# Reshaping a nanobody against a Terriglobales monooxygenase

A glutamate sits among leucines, valines and a phenylalanine on the antibiotic biosynthesis monooxygenase from Terriglobales, a charged residue in an otherwise greasy patch. That patch, formed by strands and neighboring helices, is the site for the nanobody explored here. All structures and binding outcomes below come from computation, and none has been measured.

Target sequence: MDHAVVLDVHMEAVPGRELELEKALLALVAPTREEPGCLTYLLHRNQEHSGRFLFYEKFRDQAALEAHLATSHFQKFAALRAAGNDPVAVVTVTKWNVVE

Starting nanobody: QVQLQESGGGLVQAGGSLRLSCAASGRTSELLSMGWFRQAPGKEREFVAAILLGADITYDADSVKGRFAISRDNAKNTVYLQMNSLKPEDTAVYYCAAGEDYLRYNSESSFDYWGQGTQVTVSS

Computed backbone of the complex, before any changes:
């Protein structure tokens, strides 16, 4: 409830790698939604820029977010970025508090 | 409320090695990442390496890839930077950084806490 971790995550693809990034992000969606601590996990593509994406994410608490980072699906995405040819040009993570 | 303390800097000859350490203390429970940046005289501070604490996934700047390795001691909230095959251009003040961001690894803005820095000087 008030301990929930609520995030938005904006990502922008390296120019020319928009489809590659979208496929990698899509691969996270179903497995993340199956995590016991994941309450919300929604992927969006920007209407005007096909290389810009937004995740709206909600995890039960900090421990649930840490469990997400330890999953095989998240680690696969992180490893893709670490391989020296990161398809993500820009990423921003913003934390939110629930008001209502 | 996190304090970072670097150690291990010094003078070393080109081709040599150094290992930097950074210990985090205080309220560390929400930290998700730690990393190293460096700043040579007259230059902007630049990313060197980062580690995602929960997953032990590491990121390295292209200029140090294959030569530097970041690692951590889970039990002590300490990260290390192993620096091999050092070159004179690696001479800089090295800063430890820590934050709660788990997706940005090469931006100063993704790190909330910074150490005082430790000098590394590589002589030719």
């Amino acid at each position: 409830m008030d301990h929930a971790v609520v995030l938005d995550v904006h990502m922008e693809a390296v120019p020319g790698r928009e489809l590659e990034l979208e496929k990698a992000l899509l691969a996270l969606v179903a497995p993340t939604r199956e995590e016991p601590g994941c309450l919300t996990y929604l992927l969006h593509r920007n209407q005007e820029h096909s290389g810009r994406f937004l995740f709206y994410e909600k995890f039960r608490d900090q421990a649930a977010l840490e469990a997400h980072l330890a999953t095989s699906h998240f680690q696969k995405f992180a490893a893709l970025r670490a391989a020296g040819n990161d398809p993500v040009a820009v990423v921003t993570v913003t934390k939110w508090n629930v008001v209502e | 409320q996190v304090q970072l303390q670097e150690s291990g800097g010094g003078l070393v000859q080109a081709g040599g090695s150094l290992r930097l350490s950074c210990a985090a203390s205080g309220r560390t429970s929400e930290l998700l990442s730690m990393g190293w940046f460096r700043q040579a005289p007259g230059k902007e501070r630049e990313f060197v390496a980062a580690i995602l604490l929960g997953a032990d996934i590491t990121y390295d700047a292209d200029s140090v890839k294959g030569r530097f390795a970041i690692s951590r001691d889970n039990a002590k909230n300490t990260v290390y930077l192993q620096m091999n095959s050092l070159k004179p251009e690696d001479t800089a003040v090295y800063y430890c950084a820590a934050g709660e961001d788990y997706l940005r690894y090469n931006s100063e803005s993704s790190f909330d806490y910074w150490g005082q820095g430790t000098q590394v000087t590589v002589s030719s």

Numbering runs sequentially along each chain and follows no antibody scheme. The nanobody's CDR3 loop reaches the patch around the target's Glu57, while CDR1 and CDR2 lie against the helices. Every substitution is in the nanobody, and each mutant is compared with the parent, meaning the best design so far.

## D101E

Asp101, in CDR3, rests against the target's strand residue Val93, and D101E lengthens it by one methylene. Judged against the parent, the mutant's predicted hold is neither firmer nor looser.

The nanobody adopts a different pose, in which Glu101 has no lasting contact with the target. The extra reach brings no evident benefit, and the starting design remains the parent.

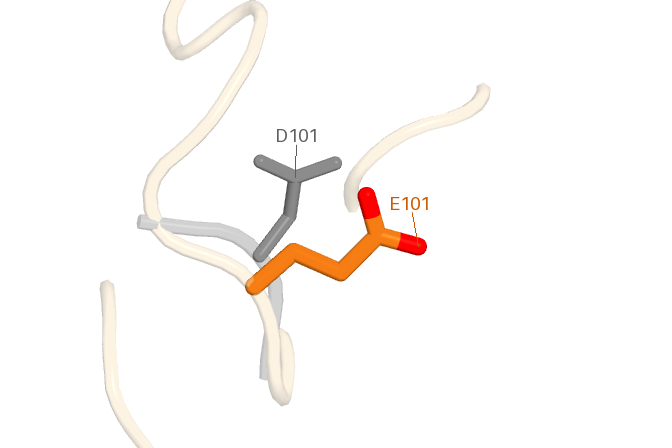
D101E with the old binder overlaid on the new pose, the old side chain gray and the new one orange; target residues, blue elsewhere, are too distant to be drawn. Here and below, any dashes link polar atoms that lie close in one sampled model; some don't hold up in repeat predictions, and the text doesn't count them.

## Y105L

Tyr105, also in CDR3, hydrogen-bonds to Asp86 in a target loop. Under Y105L, predicted binding is worse.

The mutant has no reliable pose to inspect. Leucine is shorter and cannot donate a side-chain hydrogen bond, so losing the link to Asp86 is a plausible cause. Tyrosine stays.

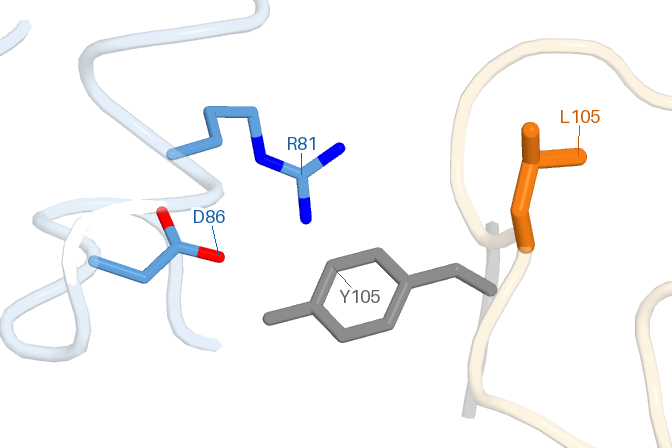
Y105L beside the target's Arg81 and Asp86.

## Y59W

In CDR2, Tyr59 lies against the target's helical Ala82, and Y59W enlarges its ring. Honestly, this mutant looks like a wash in the predictions.

Trp59 covers the same alanine and finds no new partner. Either aromatic seems able to do the job, and the parent is unchanged.

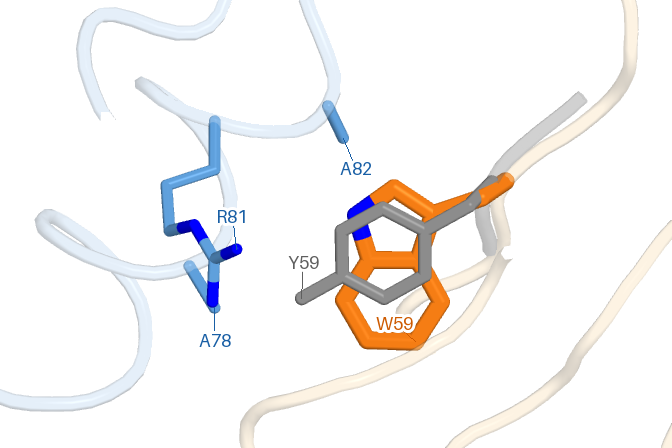
Y59W near the target's Ala78, Arg81 and Ala82.

## G54P

Gly54, in CDR2, only grazes the target's helical Ala70. The computed verdict on G54P is that it stabilizes binding.

Pro54 presses against the target's Leu69. Proline supplies a nonpolar ring where glycine has no side chain, and it also restricts the backbone, so both added packing and a stiffer loop may help. G54P becomes the parent.

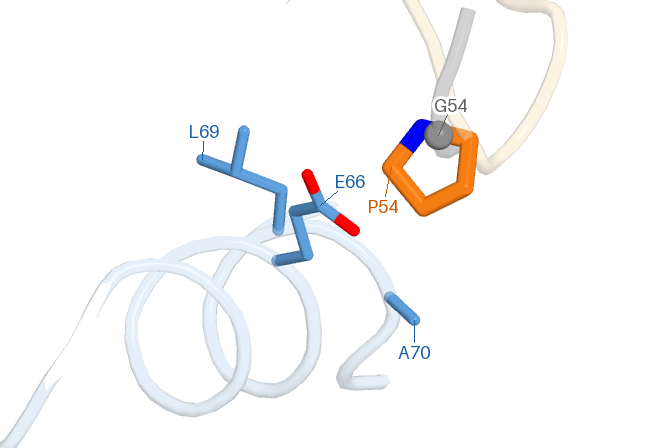
G54P alongside the target's Glu66, Leu69 and Ala70.

## D101E with Pro54 in place

In the new parent, Asp101 just brushes the target's Val93. Once D101E is made here, the nanobody is expected to grip the target far more loosely.

No dependable pose emerges, so contacts cannot explain the drop. A substitution that is neutral in the starting design is costly in this one, and it is not kept.

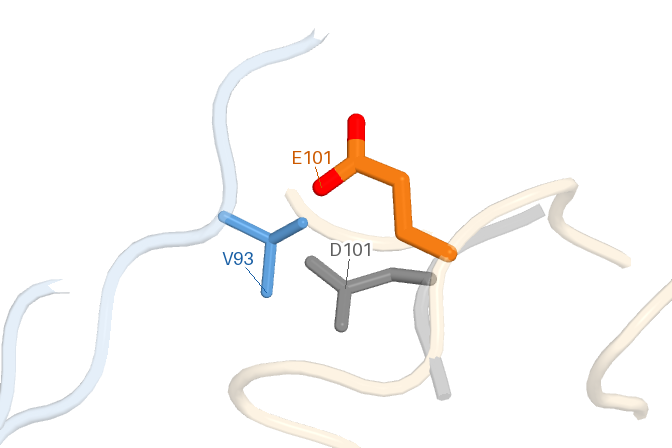
D101E overlaid on the parent's pose, next to the target's Val93.

## A55Q/D101F

Ala55, in CDR2, sits against the target's Gln75, while Asp101 skims Val93. Both are replaced with larger residues. Judged against the parent, the A55Q/D101F mutant's modelled hold is much looser.

Its placement on the target is uncertain. Glutamine could crowd the helix, or phenylalanine could crowd the strand, but the pair does not separate those possibilities. Neither is carried forward.

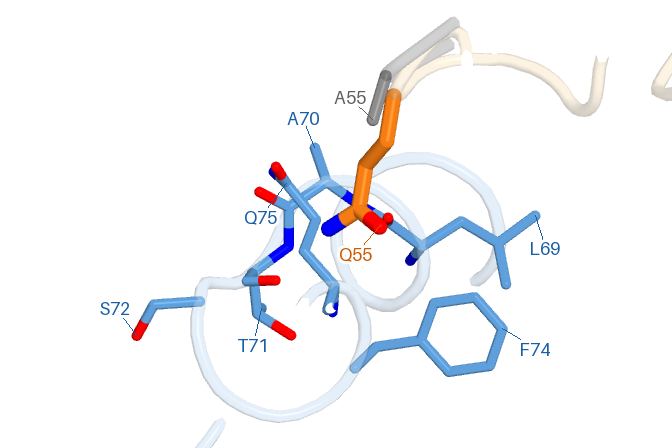
A55Q overlaid on the parent's pose, among the target's Leu69, Ala70, Phe74 and Gln75.

## D56G/D101E

Asp56, in CDR2, makes no consistent contact with the target. Here it becomes glycine, while Asp101, at the edge of the target's Val93, becomes glutamate. Under D56G/D101E, computed binding is far worse.

Again there is no trustworthy pose. D101E alone already does this kind of damage to the same parent, so all we learn about Gly56 is that it offers no rescue. The parent stands.

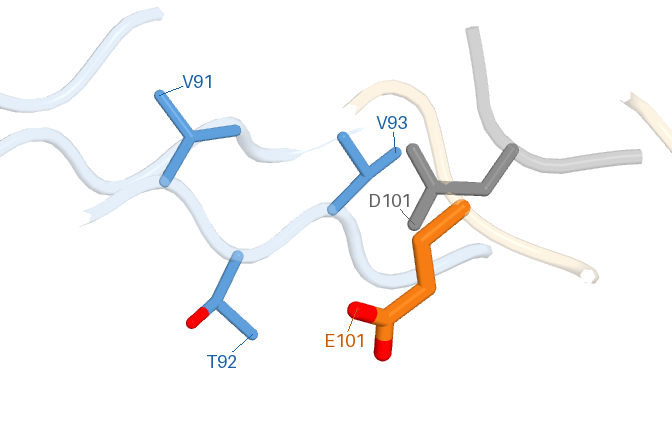
D101E with the target's Val91, Thr92 and Val93.

## T58A/D101E

Thr58, in CDR2, lightly touches the target's Ala82, much as Asp101 does Val93. Frankly, the T58A/D101E mutant looks like a big predicted step backward.

The model cannot settle on a bound arrangement. Trimming the threonine does not offset Glu101, and its own effect remains unknown. Both substitutions are dropped.

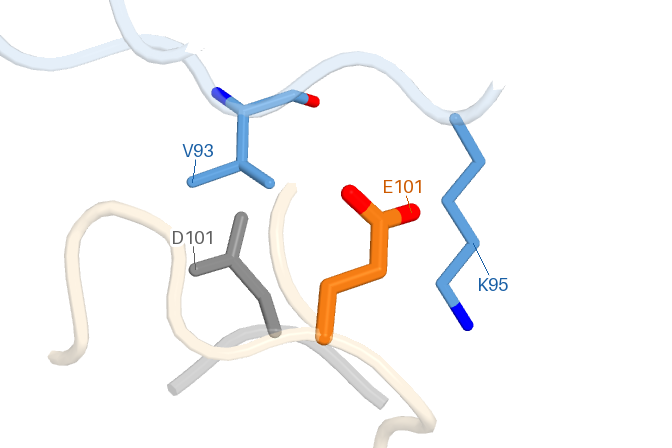
D101E overlaid on the parent's pose, near the target's Val93 and Lys95.

## S33L/D101E

Ser33, in CDR1, has no regular partner on the target, and Asp101 still only grazes Val93. For S33L/D101E, the modelled verdict is stabilizing for binding.

Glu101 now packs against Val93, presumably through its methylenes, and the nanobody's Arg104 gains a hydrogen bond to the backbone of the target's Val91. Leu33 itself makes no sustained target contact.

Since D101E alone is harmful on this parent, Leu33 makes the difference, perhaps by supporting CDR3 from within the nanobody. S33L is never tested alone, so whether it needs Glu101 is an open question. The pair joins Pro54 in the new parent.

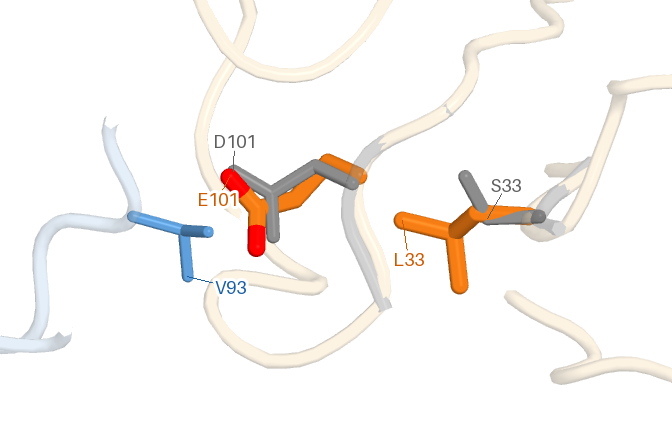
S33L/D101E, shown with the target's Val93.

## Y105A

In this parent, Tyr105 leans on the target's Arg81 as well as hydrogen-bonding to Asp86. Once Y105A is made, the nanobody is predicted to hold on much more weakly.

Ala105 keeps neither contact. Changes also reach CDR2, where Tyr59 loses the target's Arg81 and Pro54 trades Ala70 for Glu66. Together with Y105L, this suggests that the position needs tyrosine's reach, ring or hydroxyl, which aliphatic replacements lack. Tyr105 is retained.

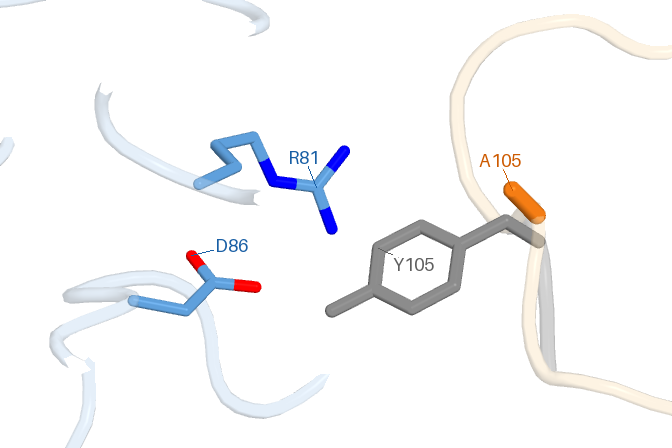
Y105A facing the target's Arg81 and Asp86.

## Y102F

Tyr102, in CDR3, nestles among the target's Leu7, Leu65, Leu69 and Phe74. Y102F removes only its hydroxyl. Measured against the parent's prediction, the mutant's computed hold is looser.

Phe102 keeps the leucines but exchanges Phe74 for Val93, and the nanobody's Leu32 loses the target's Glu66. The hydroxyl may help position the ring. It hydrogen-bonds to the target's Glu57 in the starting design, although that bond is not evident in this parent, so the explanation is tentative. The parent keeps its tyrosine.

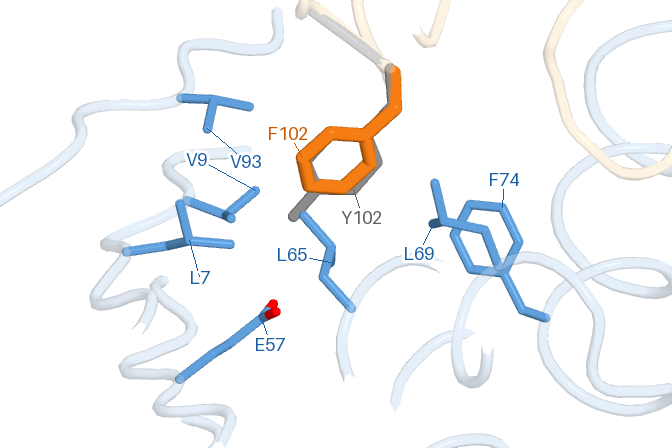
Y102F surrounded by the target's Leu7, Glu57, Leu65, Leu69, Phe74 and Val93.

## L32S

Leu32, in CDR1, lies across the target's Glu66 and Leu69. Under L32S, modelled binding is worse.

The small, polar serine scarcely reaches Leu69. Nearby, the nanobody's Glu30, Leu52 and Pro54 lose their contacts with Gln62, Phe74 and Leu69, respectively. Its Ile57 picks up the target's Ala79, and Tyr59 hydrogen-bonds to the backbone of Ala78, but these gains do not compensate. Leucine probably helps seat both loops against the helices, and it stays.

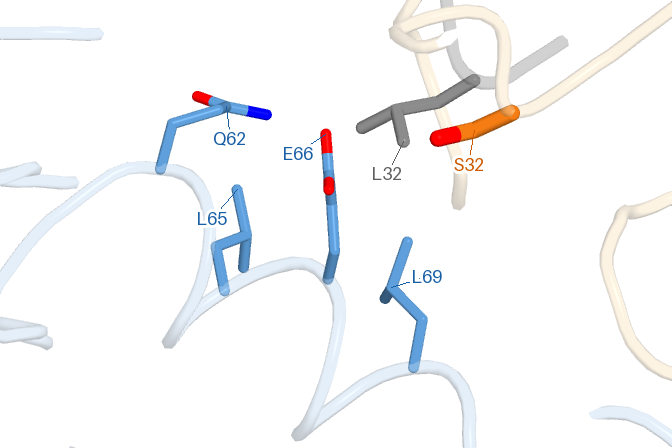
L32S against the target's Gln62, Leu65, Glu66 and Leu69.

## S29R/Y59S

Ser29, in CDR1, brushes the target's Glu66, while Tyr59 packs against Arg81 and Ala82. On the predictions, the S29R/Y59S mutant honestly looks like a major setback.

Arg29 makes only glancing contact with the target's Gln62 and Glu66, with no salt bridge, and Ser59 hardly reaches Ala82. The nanobody's Glu30 loses Gln62, Glu101 loses Val93, and Pro54 shifts from Ala70 to Glu66. Removing the aromatic ring is a reasonable suspect, given that tryptophan is tolerated earlier, but the arginine could share the blame. Neither is adopted.

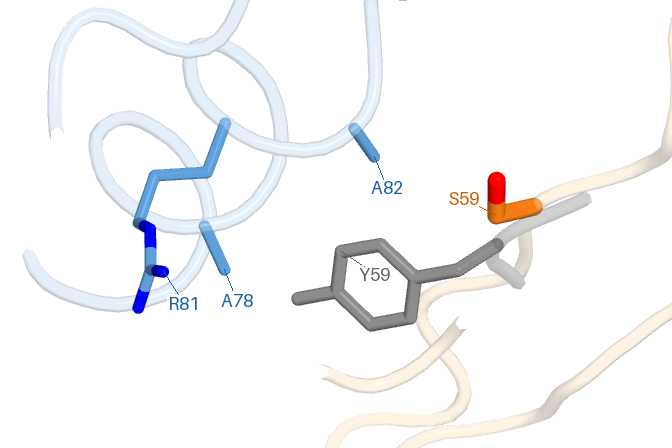
Y59S near the target's Ala78, Arg81 and Ala82.

## L52E/Y59N

Leu52, in CDR2, contacts the target's Phe74, and Tyr59 covers Arg81 and Ala82. The predicted verdict on L52E/Y59N is strongly destabilizing for binding.

No convincing pose is found. Burying a charge against phenylalanine is generally costly, and asparagine offers little of tyrosine's packing surface. Either could account for the result, and the parent remains as it is.

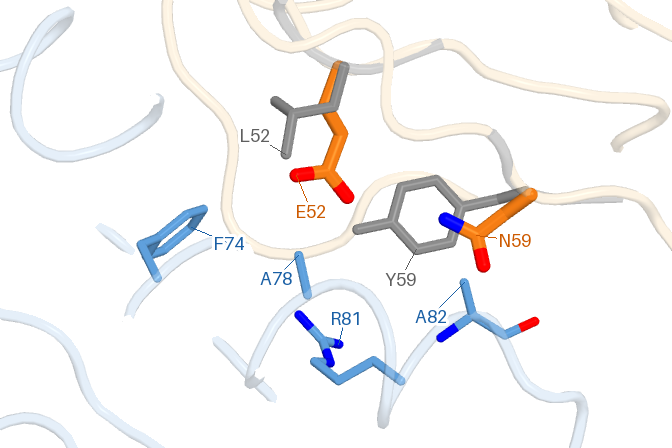
L52E/Y59N overlaid on the parent's pose, with the target's Phe74, Ala78, Arg81 and Ala82.

## Y102R

Y102R replaces the ring that sits among the target's Leu7, Leu65, Leu69 and Phe74 with a long, positively charged side chain. With it in place, the nanobody's expected grip is far looser.

The pose is too uncertain to read. Although arginine could in principle pair with the target's Glu57, the surroundings are mostly nonpolar and probably suit a flat, neutral ring much better. The substitution is discarded.

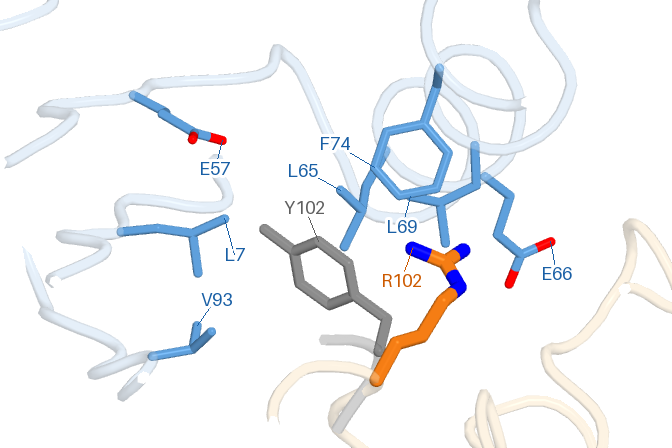
Y102R overlaid on the parent's pose, amid the target's Leu7, Glu57, Leu65, Leu69 and Phe74.

## E101W

Glu101 rests on the target's Val93, and E101W puts a bulky indole there. Judged against the parent, the predicted hold is much looser.

The model offers no reliable placement. A nonpolar neighbor might seem to invite tryptophan, but the ring may not fit, or the loop may depend on an acidic side chain. The phenylalanine tried earlier is consistent with either idea, though it comes with a second substitution. Glu101 stays.

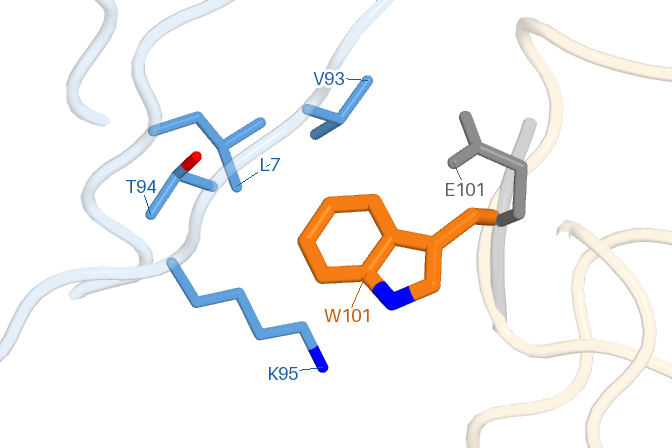
E101W beside the target's Leu7, Val93, Thr94 and Lys95.

## The best design

The best design overall is S33L/G54P/D101E. Its predicted binding is far better than that of the starting nanobody, with moderate confidence in the modelled interface.

Final nanobody: QVQLQESGGGLVQAGGSLRLSCAASGRTSELLLMGWFRQAPGKEREFVAAILLPADITYDADSVKGRFAISRDNAKNTVYLQMNSLKPEDTAVYYCAAGEEYLRYNSESSFDYWGQGTQVTVSS

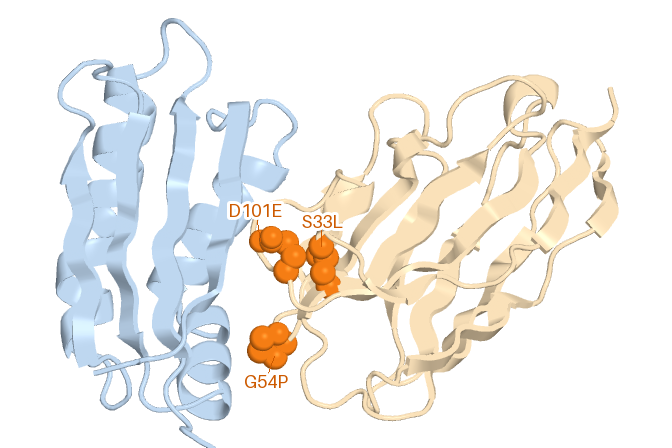
The final complex, with the target pale blue, the nanobody pale orange and the side chains that differ from the start shown as orange spheres.

## What this target wants

The predictions favor a CDR3 anchored by tyrosines. Tyr102 fills the patch formed by the target's Leu7, Leu65, Leu69 and Phe74, while Tyr105 lies on Arg81 and hydrogen-bonds to Asp86. Also in CDR3, Leu103 packs against the target's Val9, Phe74, Val91 and Val93, Arg104 bonds to the Val91 backbone, and Glu100 forms a salt bridge with Lys95. Those last three nanobody positions are never varied, so their importance is inferred from structure alone.

Along the target's helices, the models prefer nonpolar packing from the nanobody: leucine at 32, proline at 54, and probably leucine at 52 and an aromatic at 59. Position 101 depends on context, with glutamate favored only in the company of Leu33.

The predictions argue against replacing either CDR3 tyrosine, placing a large aromatic at 101, or trading the helix-facing hydrophobic side chains for small polar or charged ones.